Q: What chemical problem does this site pose for a binder?

A: The target is a GNAT family acetyltransferase from Desulfuromonadia. The site spans a helix and neighbouring strands, mixing acidic and basic side chains with exposed aromatic and aliphatic surface. A binder has to cover the greasy parts without leaving polar groups buried and unpartnered. All structures and outcomes here are computed, not measured, with each swap judged by how a model rates the predicted interface.

Q: The target sequence is: MHSTPRFKTATIDDIPALQDSARRIWHAHYPGIITVEQIDYMLAEGYSSDRIAAEMTKQGVTWLKILDDKEMIGFAAFGPYGEHTVKLHKLYLDVACHGRGIGSAALAEVEQRATADGATAIILNVNKYNYKAIASYERNGYQVADSVVNEIGNGFVMDDYVMKKILIKY

The starting nanobody is: QVQLQESGGGLVQAGGSLRLSCAVSGITFSEAVLYWYRQAPGKQRELVAIIAPNSDTDYADSAKGRFTISRDNTKNTVYLQMDNLKPEDTAVYYCNAREGITHYWGQGTQVTVSS

This is the structural model for those sequences.
């Protein structure tokens, strides 16, 4: 039996642990969706120490550690996207922890924090061929709302859906 | 015109089984994501099962282990096999297909599980 996950805001001191977690999770999850070469490129570009630090200190992005007891089992990152919208930039969980409702609990934590900050919607990007992630978001009340193609450098392209959930009704 | 036609609903005793079918026309079925939803009286419509174009599946907790979604791309049909039915499964069941960002809904089929 596992303890209830805890969610704590990450700081600059956590960056190496976040990078290690991202590398572990991405190499377990993304083969079969994108190539290993693309995985390595995106990890180097998206999880550099300077980028994470700038996100935390200058861009208003909150990074959350997802903890089972004292062990980091995943992370999330989210921040403002316009006046009343939050973008969930990252939500990743160790494969061994899947199927335990932890992903839904992490989404609920992000949504609660976004609502407390006055957001009425949350959006995210997900690769359109990541069917497992899309299904998980749909079970949590997200809907596919748009389709985008992003050139991410070195000849790689991310072909994504934008998914959206309305947080507050009036 | 896009059409989704559910069939296979009906009255069944608790512990029994039903198989729902949904025939889909007017879209590229092999590229669509297919869904089953249900709505009990007085409740919000809830997701039951999903099947992706690559045949990956996912299920609501209430359906896991008892329900199986499948698709037949040669017949443009998605199925929901429902086993070990309970009175709590009584609802109108809706087929949904997503092509790109657009969702298409069927009219629903009633499933009633008696004790």

How are residues numbered?

A: Sequentially along each chain, not by an antibody scheme. Every target residue discussed lies between Y131 and Y161; lower numbers belong to the binder.

Q: What happens with D58A, in CDR2?

A: The binder's D58 rests against the target's A135 and forms a salt bridge with R139. The variant ranks worse, and the model can no longer place it reliably. Alanine offers the arginine neither charge nor a hydrogen bond, which probably explains the loss. D58 stays.

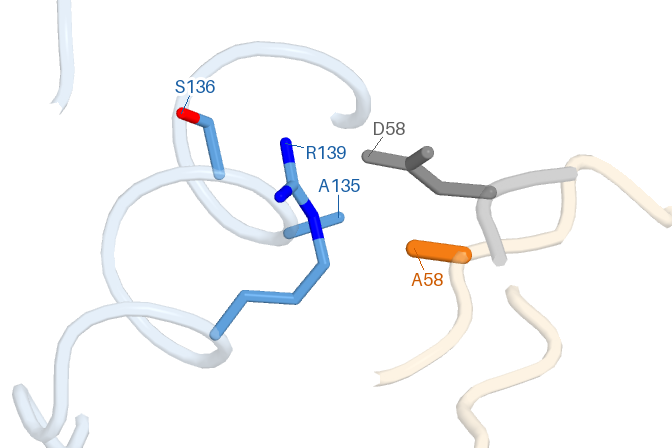
D58A near the target's A135, S136 and R139, with the old side chain gray, the new one orange and target residues blue. In every panel, a dashed line is a polar contact in that particular model; only those that persist from model to model count as bonds in the text.

Q: And H103Y, in CDR3?

A: H103 makes no consistent contact with the target. With tyrosine, computed binding goes up sharply. Y103 lies against the target's Q143 and V144 and hydrogen bonds to E138 and the V144 backbone. The binder's I101 also reaches Y161, while D58 slips off A135. The longer aromatic side chain seems able to link helix and strand. This becomes the best design so far.

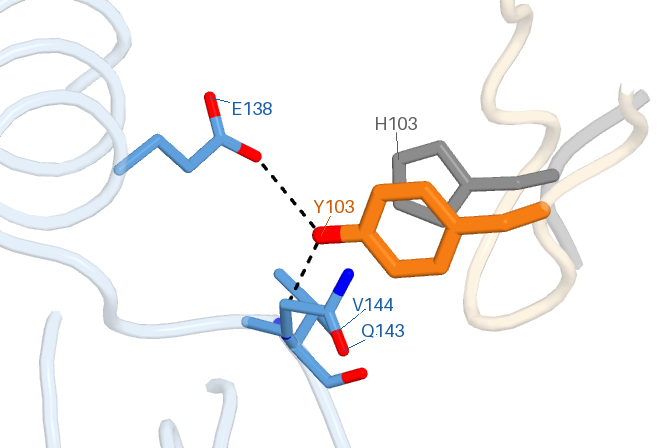
H103Y with the target's E138, Q143 and V144.

Q: What does D56E do on that background?

A: D56, in CDR2, has no lasting hold on the target, and the variant ranks about the same. Glutamate only grazes the target's Y131, apparently too lightly to matter, so the swap is not kept.

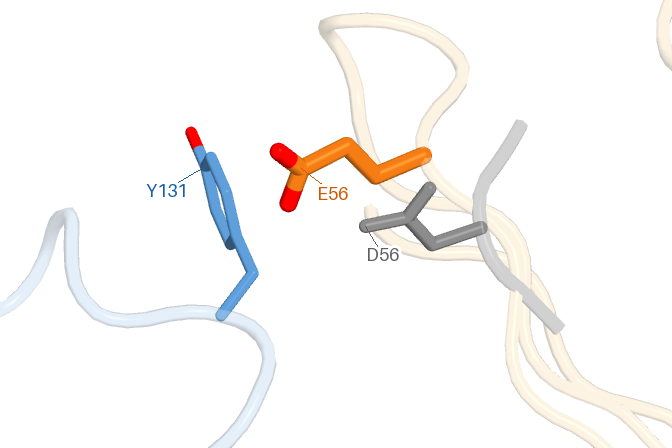
D56E beside the target's Y131.

Q: What about N54S/I101E?

A: N54 in CDR2 leans on the target's Y131, and I101 in CDR3 covers V144, D146 and Y161. The pair is expected to be a much weaker binder and is dropped. S54 loses Y131, as does the neighbouring P53. E101 keeps V144 and D146 and hydrogen bonds to the side chain and backbone of S147, but it leaves Y161 and puts a negative charge near D146. Lost packing and repulsion could both contribute, and neither swap can be blamed alone.

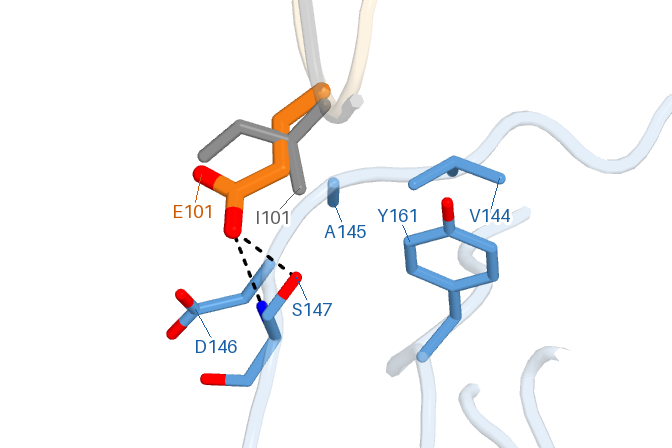
I101E among the target's V144, A145, D146, S147 and Y161.

Q: How does Y103R compare?

A: Y103 bonds to the target's E138 and the V144 backbone while lying along Q143 and V144. Arginine makes a poorer predicted binder. It forms a salt bridge with E138 but gives up the strand contacts, suggesting that a charge pair cannot replace the tyrosine's combined packing and hydrogen bonding. Y103 stays.

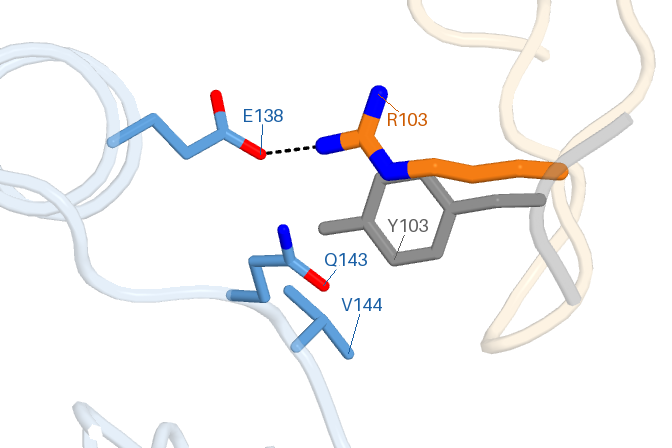
Y103R with the target's E138, Q143 and V144.

Q: What comes of D58Q?

A: In the best design so far, D58 touches the target only through its salt bridge with R139. Computed binding is essentially unchanged. Q58 hydrogen bonds to R139 and the K132 backbone and meets A135, so a neutral polar group can apparently stand in for the charge. The swap is not carried forward.

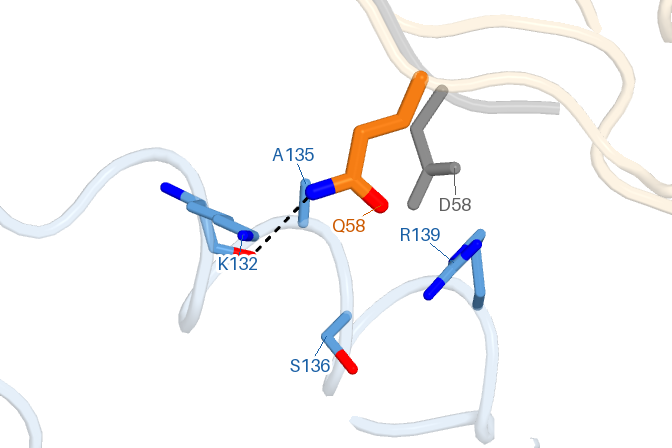
D58Q near the target's K132, A135, S136 and R139.

Q: And D58N?

A: This replaces the same salt-bridging aspartate with an amide of similar size. It ranks better and becomes the best design so far. N58 hydrogen bonds to the target's R139 and nestles against it and A135. R139 also gains a hydrogen bond from the binder's Y59 backbone and a salt bridge with D61, though the like-charged K64 comes close. Asparagine may keep the polar link while fitting more snugly than glutamine.

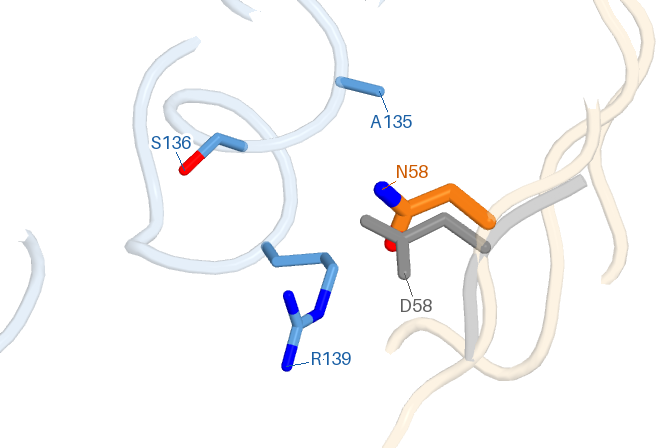
D58N near the target's A135, S136 and R139.

Q: What happens with R98I, in CDR3?

A: R98 forms a salt bridge with the target's E138 and lies against V144. Computed binding goes down steeply, and no dependable arrangement of the complex emerges. Isoleucine is hydrophobic but short and unable to pair with E138, the likely problem. R98 stays.

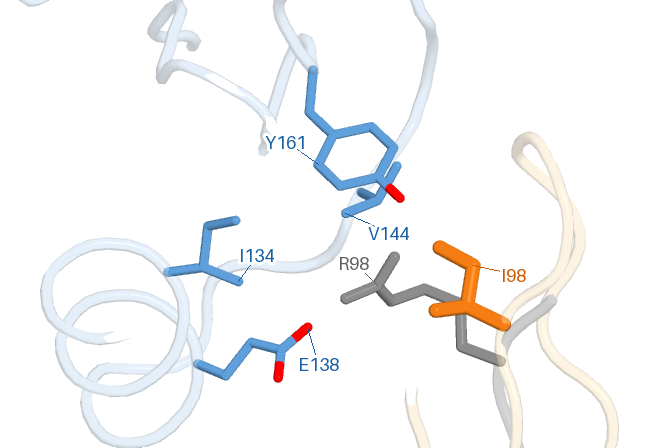
R98I with the target's I134, E138, V144 and Y161.

Q: What does D56E do with N58 present?

A: D56 still has no regular partner on the target, and the ranking again hardly moves. E56 brushes the target's Y131 and K132, while the binder's Y59, D61 and K64 move away from R139. Losing those contacts at no evident cost suggests they are peripheral. The swap is left out.

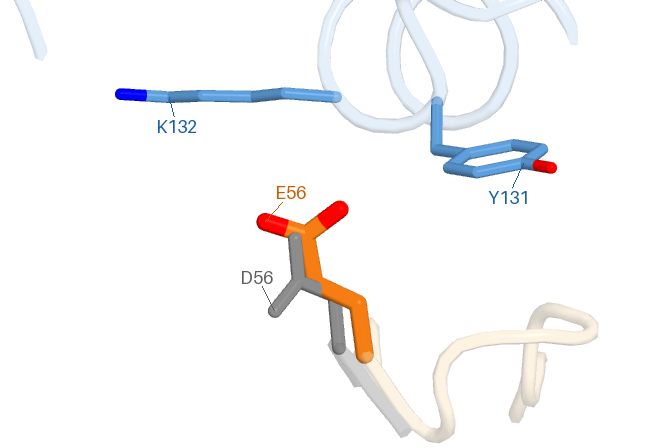
D56E beside the target's Y131 and K132.

Q: How about Y59F?

A: Y59, in CDR2, hydrogen bonds to the target's R139 through its backbone. The variant is about as good a predicted binder. F59 only skims R139, and the removed hydroxyl had no target partner, which may explain the indifference. Y59 is retained.

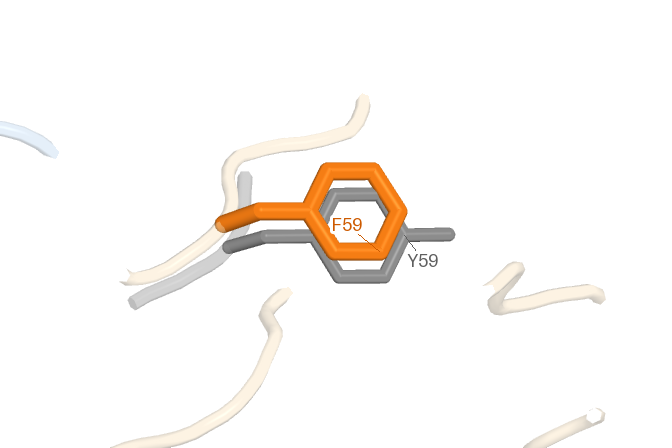
Y59F, with no target residue close enough to be drawn.

Q: What about I50V, also in CDR2?

A: I50 sits against the target's A135. The variant is expected to be a weaker binder and is set aside. V50 no longer keeps contact with the target. The binder's framework L47 picks up E138, and Y59, D61 and K64 leave R139. Since alanine protrudes so little, the binder probably has to supply the reach, and valine falls short.

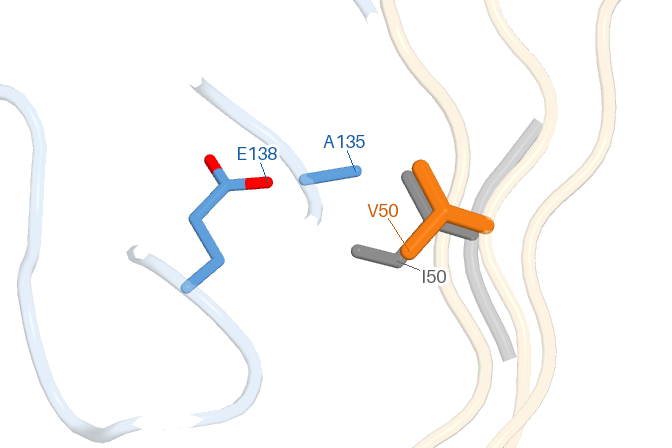
I50V near the target's A135 and E138.

Q: What does R98N give?

A: It removes the arginine that pairs with the target's E138 and touches V144. The variant ranks far worse, and its position on the target is uncertain. Polarity alone seems insufficient: like isoleucine, asparagine lacks arginine's length and positive charge. R98 is kept.

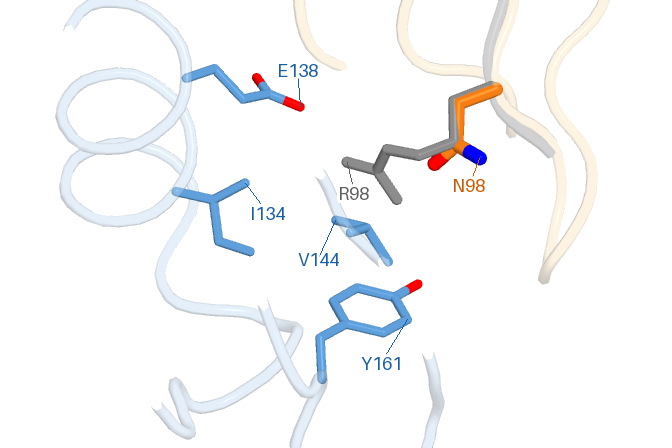
R98N laid onto the earlier design's pose, with the target's I134, E138, V144 and Y161.

Q: And A52F, in CDR2?

A: A52 touches the target's Y131. Computed binding holds roughly level, so alanine stays. F52 spreads across Y131, I134 and A135, and the binder's L47 meets E138, while Y59, D61 and K64 leave R139. There appears to be room for a ring, but the contacts do not explain why the extra coverage brings no gain.

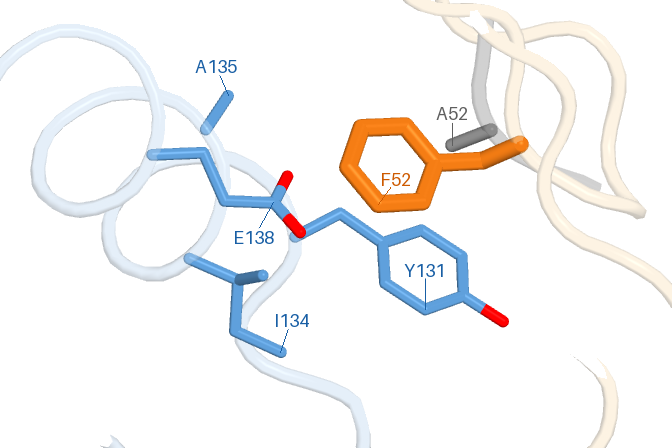
A52F with the target's Y131, I134, A135 and E138.

Q: What happens with Y35K, in CDR1?

A: Y35 lies against the target's E138 and hydrogen bonds to it. Lysine makes a much poorer predicted binder, with no trustworthy placement, and is dropped. Although its charge complements glutamate, a flexible chain may not reproduce the ring's packing and well-positioned hydroxyl. It could also repel the binder's R98, which engages the same glutamate.

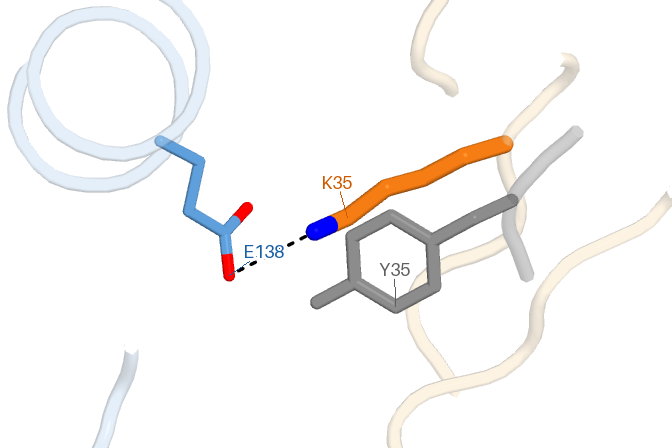
Y35K beside the target's E138.

Q: How does I101F fare?

A: I101 now touches the target's V144, D146, S147 and Y161. The variant ranks far worse and is not kept. F101 contacts V144, A145 and D146 but loses S147 and Y161, and the binder's Y59, D61 and K64 leave R139. Shape probably matters as well as hydrophobicity: both phenylalanine and the earlier glutamate miss Y161, which the branched isoleucine reaches.

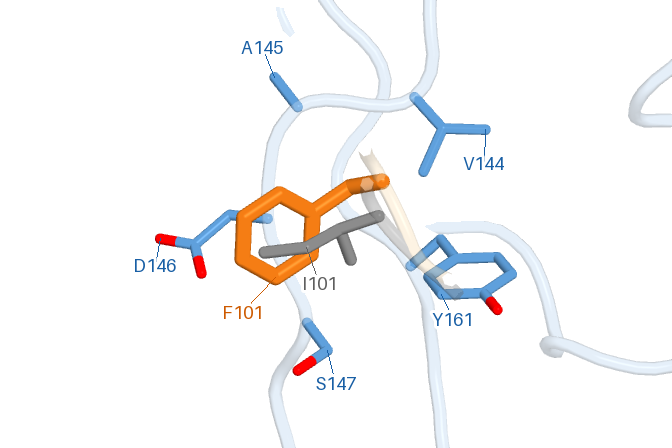
I101F among the target's V144, A145, D146, S147 and Y161.

Q: What about I50Y/D56E?

A: I50 rests on the target's A135, while D56 has no stable contact. Together the swaps are expected to give a stronger binder, and both enter the best design so far. Y50 covers Y131 and A135 and hydrogen bonds to the K132 backbone, and E56 settles against Y131. Elsewhere, the binder's V33 gains Y131, I101 gains A145 and Y103 presses against E138, while N58 loses A135 and Y59 and D61 release R139. Because D56E alone changes little, the tyrosine's reach and hydroxyl are the likelier cause, though the swaps may cooperate.

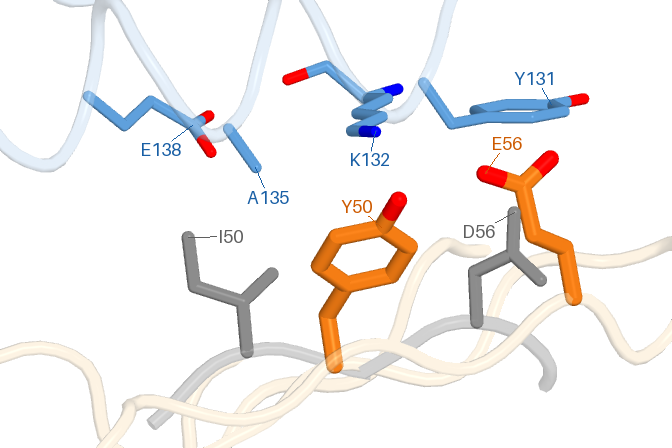
I50Y/D56E with the target's Y131, K132, A135 and E138.

Q: What does R98E do?

A: Here R98 pairs with the target's E138, touches V144 and also hydrogen bonds to Y161. Computed binding goes down by a large margin, and the model finds no convincing binding mode. Reversing the charge presumably replaces attraction to E138 with repulsion. Since neutral replacements also rank far worse, losing arginine may be enough by itself. R98 stays.

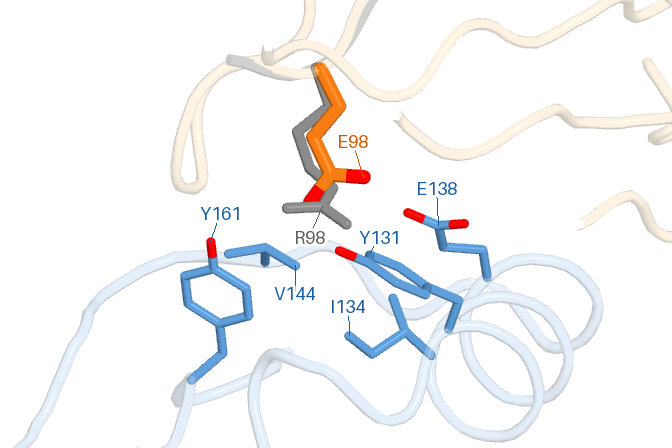
R98E laid onto the earlier design's pose, with the target's Y131, I134, E138, V144 and Y161.

Q: And Y35G?

A: Y35 still supplies packing and a hydrogen bond to the target's E138. The variant ranks worse, so tyrosine remains. G35 makes no sustained contact, and removing the side chain likely leaves E138 less well enclosed. Together with the lysine result, this points to a need for both ring and hydroxyl, though their roles are not separated.

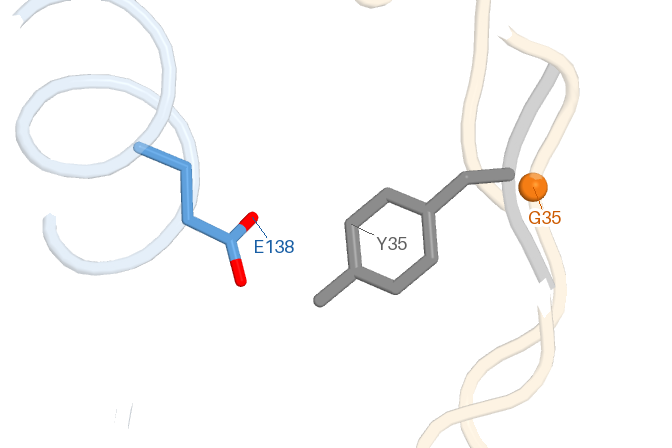
Y35G beside the target's E138.

Q: Which design is best overall?

A: The one carrying I50Y/D56E/D58N/H103Y. It ranks far better than the start and has a confidently predicted interface, although whether it really binds is unknown.

Its sequence is: QVQLQESGGGLVQAGGSLRLSCAVSGITFSEAVLYWYRQAPGKQRELVAYIAPNSETNYADSAKGRFTISRDNTKNTVYLQMDNLKPEDTAVYYCNAREGITYYWGQGTQVTVSS

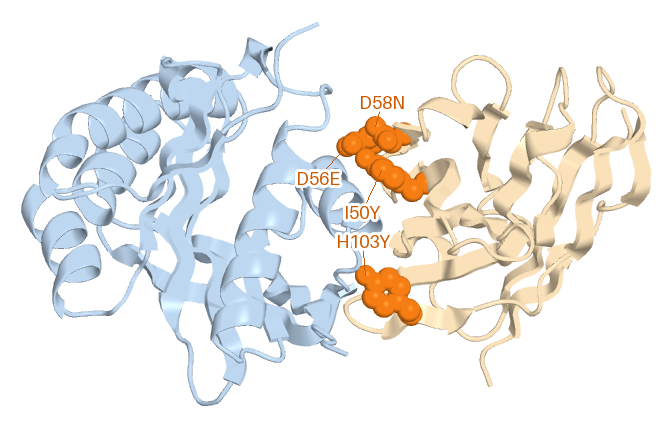
The final complex, with the target pale blue, the binder pale orange and side chains that differ from the start as orange spheres.

Q: What does this target want from a binder?

A: The predictions favor surrounding the target's E138 with a long, positive arginine at binder position 98 and tyrosines at 35 and 103. Y103 also ties into the strand at Q143 and V144, where a branched aliphatic residue, I101, bridges across to Y161.

On the helix, they favor a large side chain at 50, with tyrosine, alongside E56, covering the target's Y131 and A135. The binder's V33, A52, P53 and N54 also gather around Y131. The target's R139 suits a polar partner at 58, preferably asparagine, with framework L47 beside it. Positions 52, 56 and 59 tolerate the swaps tried.

The changes to avoid are replacing R98, shrinking 50 to valine or 58 to alanine, removing the ring at 35 or 103 even for a positive charge, and putting phenylalanine at 101. An acid at 101, next to the target's D146, is also suspect, though it appears only in a paired swap.